Scientist: The target is a Toprim domain-containing protein from Bacillales, possibly just one domain of it: MTVEKCIIVEGRSDMLKLAPIISEDVQIVCTNGTISEDALLELIEPYEECKLYTFFDADKSGERLRNLTKRIYSEAVHLLIPRTYIEVANVPSKVLAQRLREARFSVHKRYLV

The starting binder is an antibody Fv, numbered sequentially along each chain: VH: QVQLQESGPGLVKPSETLSLTCTVSGFPVTSKSNHWVRQAPGKGLEWLGVINTYGDTTYNTPFTSRLTISVDTSKNQFSLKLSSVTAADTAVYYCARRVMNALGHWGQGTLVTVSS VL: EIVLTQSPDFQSVTPKEKVTITCRASQSIESSLHWYQQKPDQSPKLLIKHRSRLASGIPSRFSGSGSGTDFTLTINSLEAEDAATYYCQQSFSKRWTFGQGTKLEIK

Predicted complex (target, then binder):
Amino acid sequence: MTVEKCIIVEGRSDMLKLAPIISEDVQIVCTNGTISEDALLELIEPYEECKLYTFFDADKSGERLRNLTKRIYSEAVHLLIPRTYIEVANVPSKVLAQRLREARFSVHKRYLV
Amino acid sequence: QVQLQESGPGLVKPSETLSLTCTVSGFPVTSKSNHWVRQAPGKGLEWLGVINTYGDTTYNTPFTSRLTISVDTSKNQFSLKLSSVTAADTAVYYCARRVMNALGHWGQGTLVTVSS
Amino acid sequence: EIVLTQSPDFQSVTPKEKVTITCRASQSIESSLHWYQQKPDQSPKLLIKHRSRLASGIPSRFSGSGSGTDFTLTINSLEAEDAATYYCQQSFSKRWTFGQGTKLEIK
């Protein structure tokens, strides 16, 4: 594995929203809804050498997923969306790009206006 | 493949500063946090501290006044300085790098003796 | 500070026996407990992550269990090469700690 960064999201729609914004190599993985602690460990084990990020929804499910990730990888960086959008897929790409840049991702310039 | 290697003087005089460097190969030193652990002869492992990807440090409580961990990204290294050493600081010093919340990669260790 | 107390400190064991080592935390650390093996004159080696997940390359005779405050490392049919000192380590707190170690010798 040569990719240095990994982002965990809840679903494929989140991945499809984020992937076009990022201009560097990144692994994006989906929990696909409710996931146990053991299943999350298995999901992220191939990426255990990476810098790990989460980008979950601003709701109870997202908070549960952030807490699970913190238990198994306490250094994970939790990217947050404004609560008014609730879901990552609903956030304007410009807002997502700003959050990603603040976390030191390279993003395509067209999303920074 | 991640490799870590400690380097530095093996002998340090009492009251002086112990200084060690860990060279990281295979990944940028700043891509994950890096730790220092030591082991006095015949004793157990003692966690000293960590430097994270942003340069923030956390030190084990007994060392907060004497320990400095820093990073040099241009050389892909992180370093340990322990001031005001005594014979009690004689130990094998390990650098280590995390795998999830555990220390999955270790250097081979370097013995530092504190003696007049 | 979270103190990890291992038991026993030392054990002399016969090959092919089942060996159990315990680690007790001074407060709940949930599942944030890891095990290391250190052979004489070698660096520690990660054995078990997150209470029960074997690290890469670790034989299946090793297993881990527990949660909260009480954790167990089991070696199911001891091999001569397993003579080593074993350490538990917690990552629940931002200040990590190790147990005092358990030394296994082969009779």

Where does it sit?

Colleague: On a largely acidic surface of helices and loops, mainly target Glu37 to Lys51 and Lys70 to Val77. All structures and binding outcomes here are predictions from modeled complexes, not measurements. Each candidate is made from, and compared with, the best design so far, the template.

Scientist: Should I consider light Phe92Tyr a downgrade?

Colleague: No, it is predicted to be a lateral move. Neither ring makes steady target contact from this CDR-L3 position, although light Glu30 gains a salt bridge to target Arg71. The template stays.

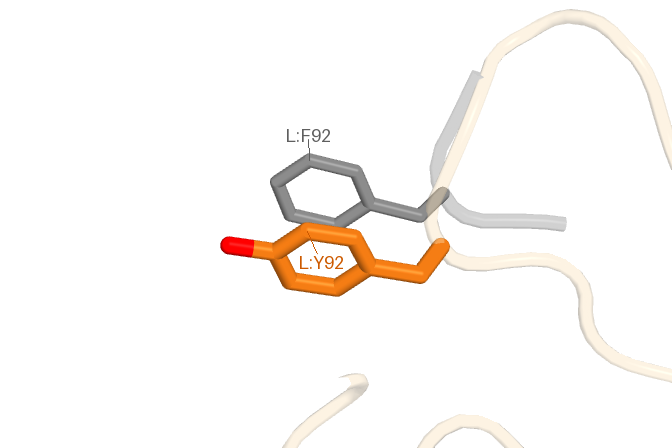
Light Phe92Tyr, old side chain gray and new orange, with no target residue (blue in close-ups) near enough to draw. Each close-up shows one of several predicted models, with close polar atoms joined by dashes; the discussion ignores those that don't recur across predictions.

Scientist: Would ordering heavy Val99Arg, Asn101His and His105Tyr give me a better binder?

Colleague: No, a far worse one is predicted. In the template's CDR-H3, Val99 rests against target Glu48, His105 hydrogen-bonds to target Glu49, and Asn101 bonds to the backbone of target Arg71, Ile72 and Ser74. The candidate cannot be placed reliably, so its contacts are unknown and no single substitution takes the blame.

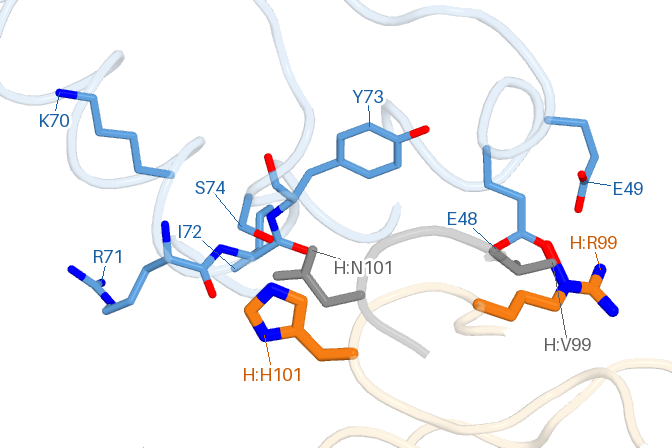
Heavy Asn101His and Val99Arg, with target Glu48, Glu49 and Lys70 to Ser74.

Scientist: Tell me what heavy Tyr54Leu does to affinity.

Colleague: It leaves predicted affinity about unchanged. This CDR-H2 tyrosine only grazes target Val77, and leucine finds no steady partner, so there is probably little to lose.

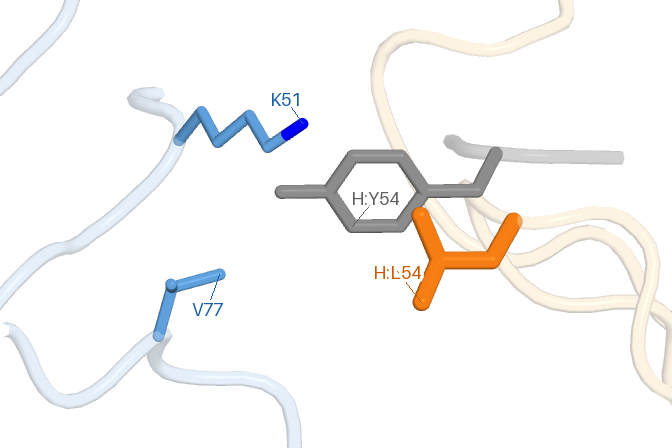
Heavy Tyr54Leu, with target Lys51 and Val77.

Scientist: Would heavy Lys32Val and Asn52Tyr with light Arg53Tyr tighten or loosen the grip?

Colleague: Neither, in the model. Heavy Val32 in CDR-H1 gives up a salt bridge to target Glu49, and light positions 49 and 53 lose theirs to target Glu45. Possibly in compensation, heavy Tyr52 lies against target Glu75, and light Tyr53 hydrogen-bonds to Glu45.

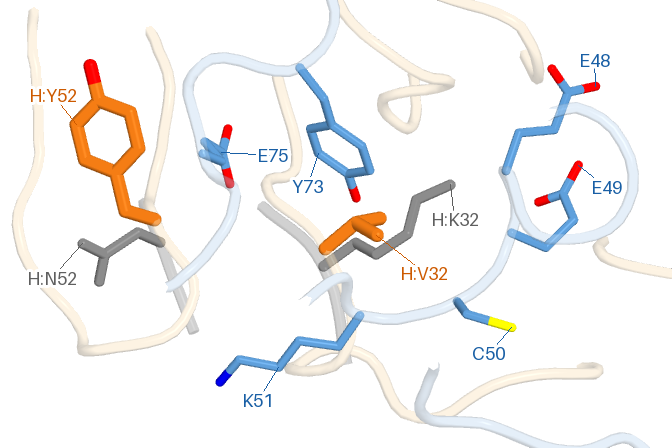
Heavy Lys32Val and Asn52Tyr, with target Glu48 to Lys51, Tyr73 and Glu75.

Scientist: Does heavy Pro28Arg with light His50Asn and Arg53Val raise, lower or preserve binding?

Colleague: It lowers predicted binding. Heavy Arg28 gains a salt bridge to target Glu4, but CDR-L2 loses both the His50 hydrogen bond to target Glu37 and the Arg53 bridge to target Glu45. The smaller replacements hardly reach target Leu41, and these losses may outweigh the gain.

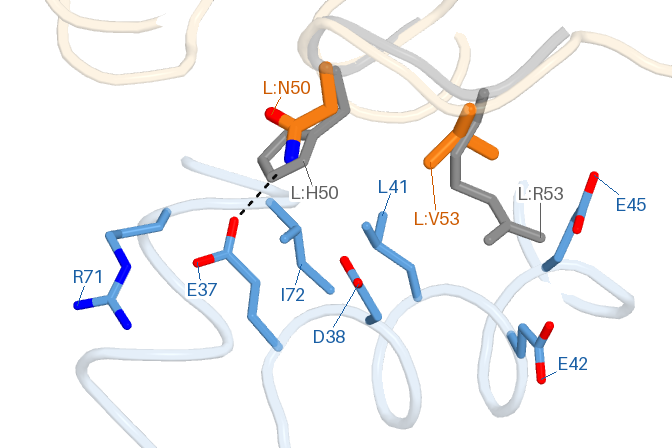
Light His50Asn and Arg53Val, with target Glu37, Leu41, Glu45 and Ile72.

Scientist: What does heavy Asn101Tyr do to binding?

Colleague: It is expected to weaken it. Tyrosine leans on target Leu41 and Ile72 but forfeits asparagine's hydrogen bonds to the target backbone and Ser74. A small amide can both donate and accept such bonds, and ring packing apparently cannot replace them.

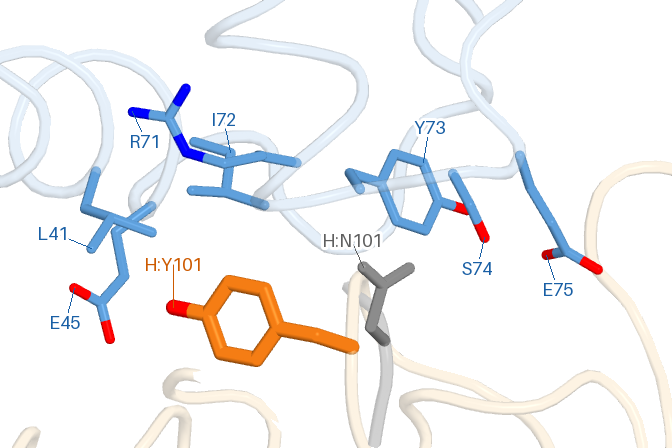
Heavy Asn101Tyr, with target Leu41, Glu45 and Arg71 to Glu75.

Scientist: Is the candidate with heavy Tyr54Leu, heavy Arg98Tyr and light Ser32Tyr a downgrade?

Colleague: No, essentially a lateral move by prediction. Heavy Tyr98 in CDR-H3 loses arginine's salt bridge to target Glu75 but still touches it and bonds to target Ser74. Light Tyr32 adds hydrogen bonds to target Glu37 and Arg71, while light Ser31 loses its own to Glu37. The exchanges may cancel.

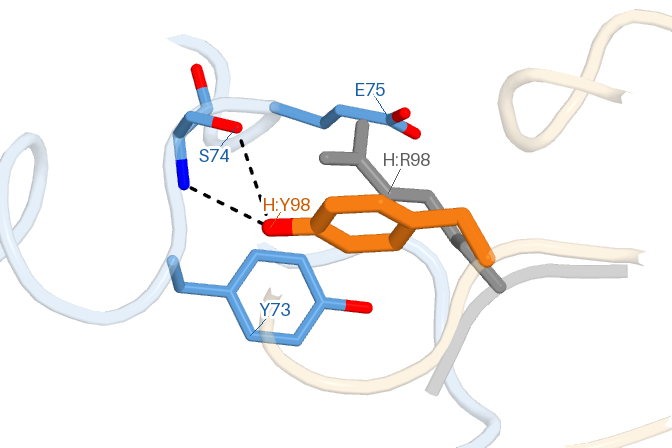
Heavy Arg98Tyr, with target Tyr73, Ser74 and Glu75.

Scientist: Would heavy Pro28Leu and Lys32Glu with light Arg53Asp give me a better binder?

Colleague: No, the prediction is far worse. Heavy Leu28 loses contact with target Glu4, and the charge reversals remove salt bridges to target Glu49 and Glu45, leaving light Asp53 beside the latter. Repulsion from this acidic surface is a plausible contributor, despite new bridges elsewhere.

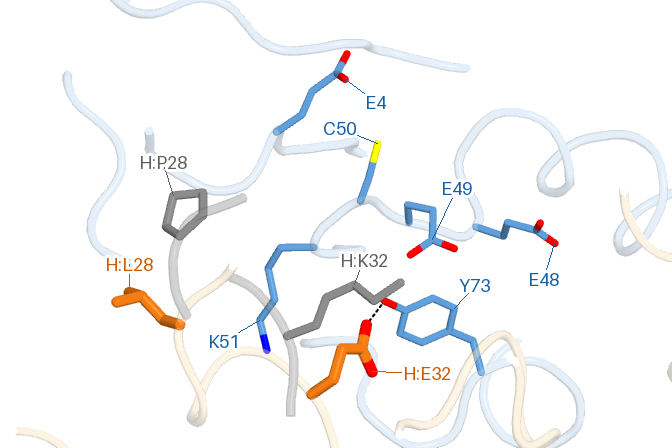
Heavy Lys32Glu and Pro28Leu, with target Glu4, Glu48, Glu49 and Tyr73.

Scientist: Tell me how heavy Asn101Leu affects affinity.

Colleague: It lowers computed affinity. Leucine touches target Leu41, but its side chain cannot hydrogen-bond to the target backbone. Since it is close to asparagine in size, polarity seems to matter here.

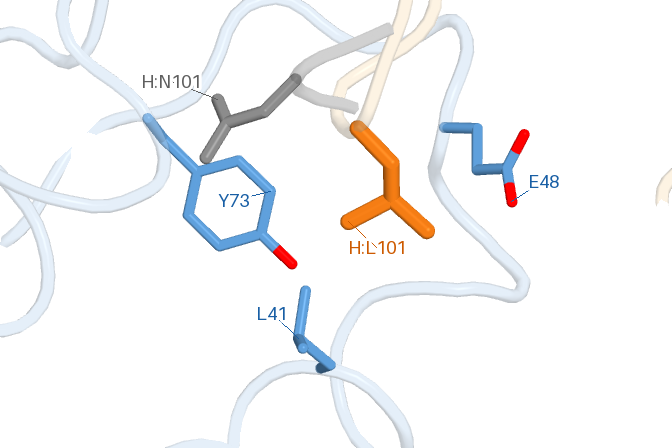
Heavy Asn101Leu, the old binder overlaid on the new pose, with target Leu41, Glu48 and Tyr73.

Scientist: Would heavy Pro28Lys, Met100His and His105Tyr tighten or loosen the grip?

Colleague: Loosen it greatly, the model predicts. In the template, heavy Met100 nestles against target Leu41, Ile44, Glu45 and Glu48, where a rigid, polar histidine may fit poorly. But the contacts to target Glu4 and Glu49 are also at stake, and no trustworthy pose emerges to settle the cause.

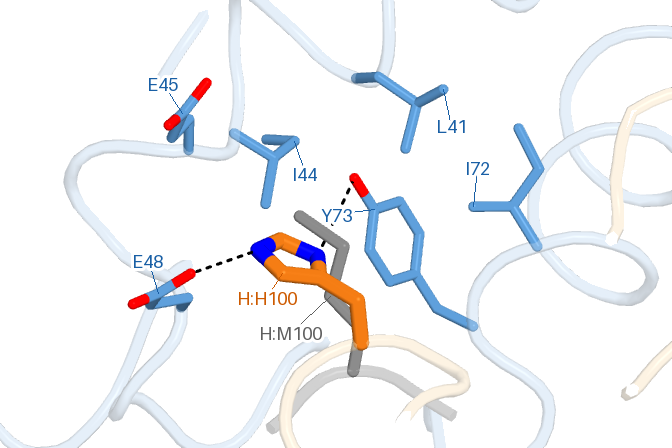
Heavy Met100His, with target Leu41, Ile44, Glu45 and Glu48.

Scientist: Does heavy Lys32Arg raise, lower or preserve binding?

Colleague: It preserves predicted binding. Arginine keeps the positive charge and the salt bridge to target Glu49, while its backbone hydrogen bond shifts from target Glu48 to Glu49.

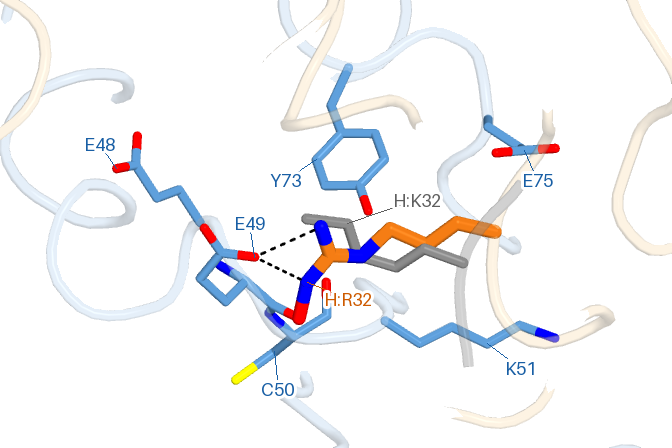
Heavy Lys32Arg, with target Glu48, Glu49 and Cys50.

Scientist: What do heavy Ser31Lys and Asn101Arg with light His50Met do to binding?

Colleague: They are predicted to weaken it sharply, leaving no dependable pose. Heavy Ser31 only skims target Lys51, so I suspect the loss of heavy Asn101's backbone bonds or light His50's hold on target Glu37, Leu41 and Ile72. The starting design remains the template.

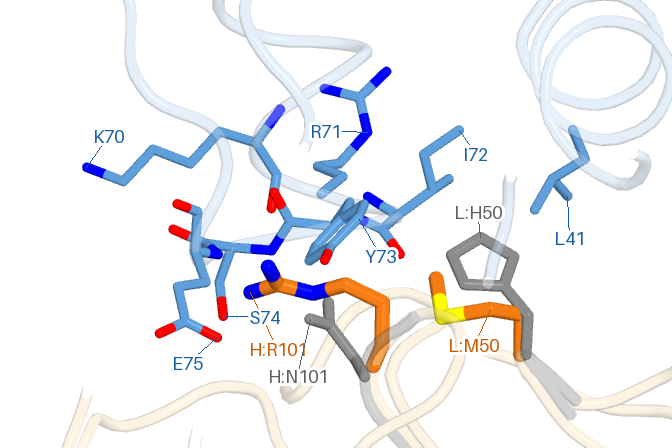
Heavy Asn101Arg and light His50Met, overlaid on the earlier pose, with target Leu41 and Lys70 to Glu75.

Scientist: Should heavy Arg98Gln count as a downgrade?

Colleague: No, it is a large predicted upgrade and becomes the template. Glutamine keeps the hydrogen bond to target Ser74 and replaces the salt bridge to target Glu75 with a hydrogen bond. Meanwhile heavy Pro28 moves from target Glu4 to Met1 and Val3, and heavy Lys32 trades its salt bridge for a bond to the target Cys50 backbone. The shorter amide may seat better, though the contacts don't fully explain so large a gain.

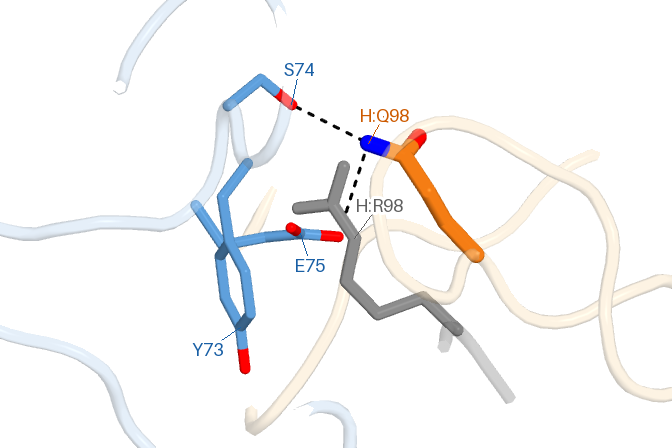
Heavy Arg98Gln, with target Tyr73, Ser74 and Glu75.

Scientist: Would ordering heavy Gly104Lys with light Glu30Tyr and Phe92Tyr give me a better binder than I have now?

Colleague: Yes, a better one is predicted, and all three join the template. Heavy Lys104 in CDR-H3 forms a salt bridge to target Glu48, where glycine has no steady contact. Light Tyr30 in CDR-L1 gives up a bridge to target Arg71 but removes a negative charge near target Glu37, and both new tyrosines rest against Arg71. The credit can't be divided among them.

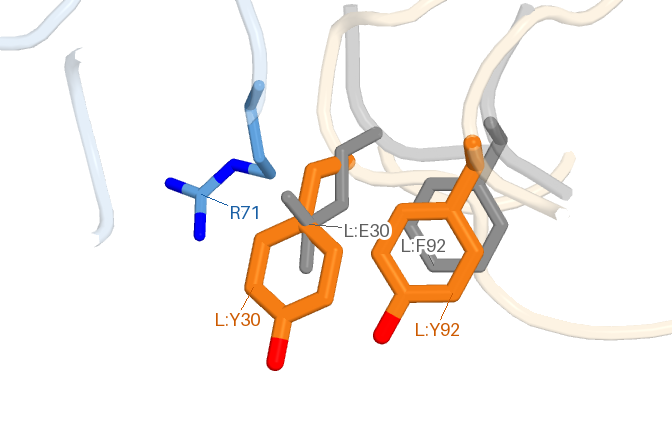
Light Glu30Tyr and Phe92Tyr, with target Arg71.

Scientist: Tell me what heavy Asp56Ile with light Tyr30Glu and Ala55Glu does to affinity.

Colleague: It leaves modeled affinity about unchanged. Heavy position 56 makes no lasting contact either way, and light Glu30 regains its bridge to target Arg71. That may offset placing light Glu55 near target Glu45 and Glu48 and losing light Lys49's bridge to Glu48. The template stays.

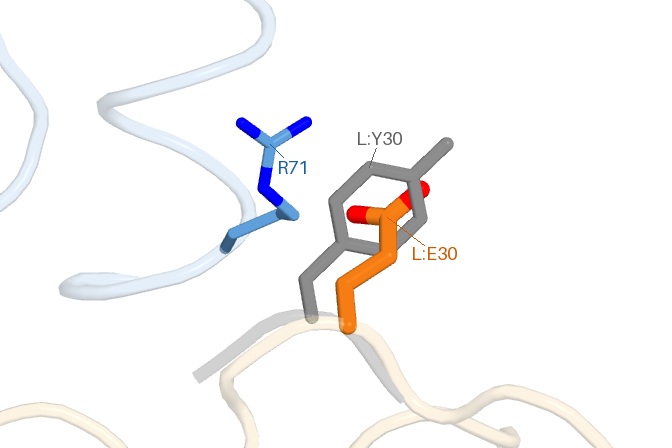
Light Tyr30Glu, with target Arg71.

Scientist: Would light Ile29Val, Tyr30Glu and Tyr92Phe tighten or loosen the grip?

Colleague: Neither is expected. Light position 29 has no steady target partner, and target Arg71 exchanges the tyrosines' packing for a salt bridge. With both tyrosines reverted, this hints that heavy Lys104 supplies much of the earlier gain.

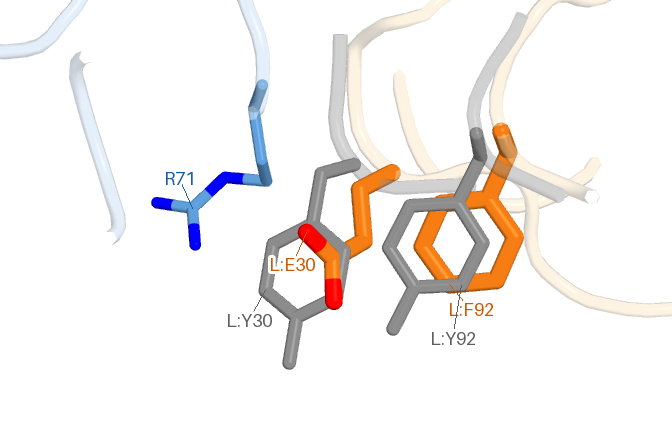
Light Tyr30Glu and Tyr92Phe, with target Arg71.

Scientist: Does heavy Gly26Ile raise, lower or preserve binding?

Colleague: It preserves it in the model. Either residue at this CDR-H1 position merely brushes target Met1, so the extra bulk seems to add little.

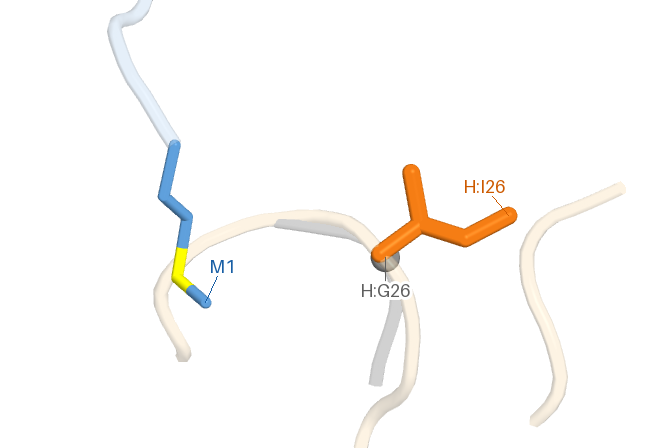
Heavy Gly26Ile, with target Met1.

Scientist: What does heavy Asn101Tyr do to binding in the current template?

Colleague: It greatly weakens predicted binding. The ring lies against target Arg71, Ile72 and Ser74, but the hydrogen bonds to the backbone of target Lys70, Arg71 and Ser74 disappear, as does heavy Gln98's bond to target Glu75. Again, packing appears a poor substitute.

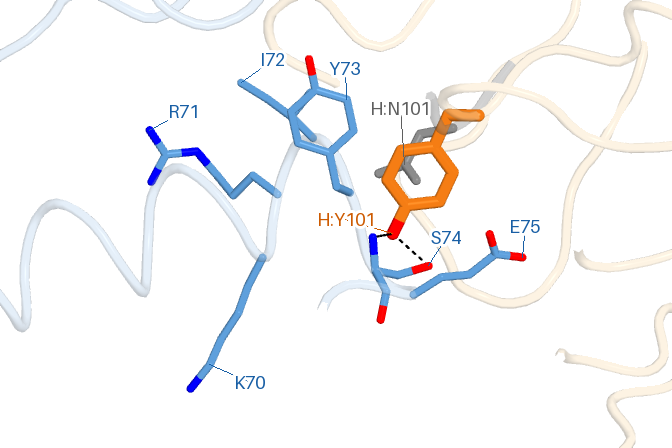
Heavy Asn101Tyr, with target Lys70 to Glu75.

Scientist: Which design is best overall?

Colleague: The one carrying heavy Arg98Gln and Gly104Lys with light Glu30Tyr and Phe92Tyr, predicted to bind far better than the start: VH: QVQLQESGPGLVKPSETLSLTCTVSGFPVTSKSNHWVRQAPGKGLEWLGVINTYGDTTYNTPFTSRLTISVDTSKNQFSLKLSSVTAADTAVYYCARQVMNALKHWGQGTLVTVSS VL: EIVLTQSPDFQSVTPKEKVTITCRASQSIYSSLHWYQQKPDQSPKLLIKHRSRLASGIPSRFSGSGSGTDFTLTINSLEAEDAATYYCQQSYSKRWTFGQGTKLEIK

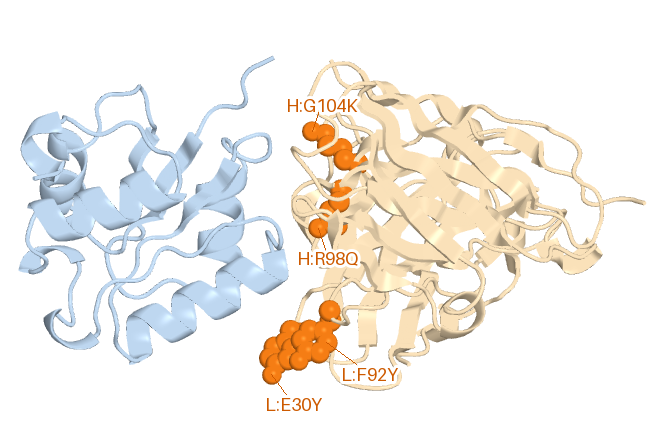
The final complex, target pale blue and binder pale orange, with side chains that differ from the start as orange spheres.

Scientist: So what does this target want from a binder?

Colleague: The predictions favor compact amides in CDR-H3: heavy Asn101 bonding to the target backbone between Lys70 and Ser74, and heavy Gln98 bonding to target Ser74 and Glu75. Beside them, flexible, hydrophobic heavy Met100 covers target Leu41 and Ile44, though its contribution is never isolated.

They also favor positive charges facing the acids, with heavy Lys104 at target Glu48 and light Lys49 and Arg53 at target Glu45, while light His50 lies against target Leu41 and Ile72. Not every salt bridge is essential, and heavy positions 26 and 54 and light positions 30 and 92 tolerate the alternatives tried. The predictions argue against turning heavy Lys32 and light Arg53 acidic together, against shrinking light His50 and Arg53 together, and most consistently against replacing heavy Asn101.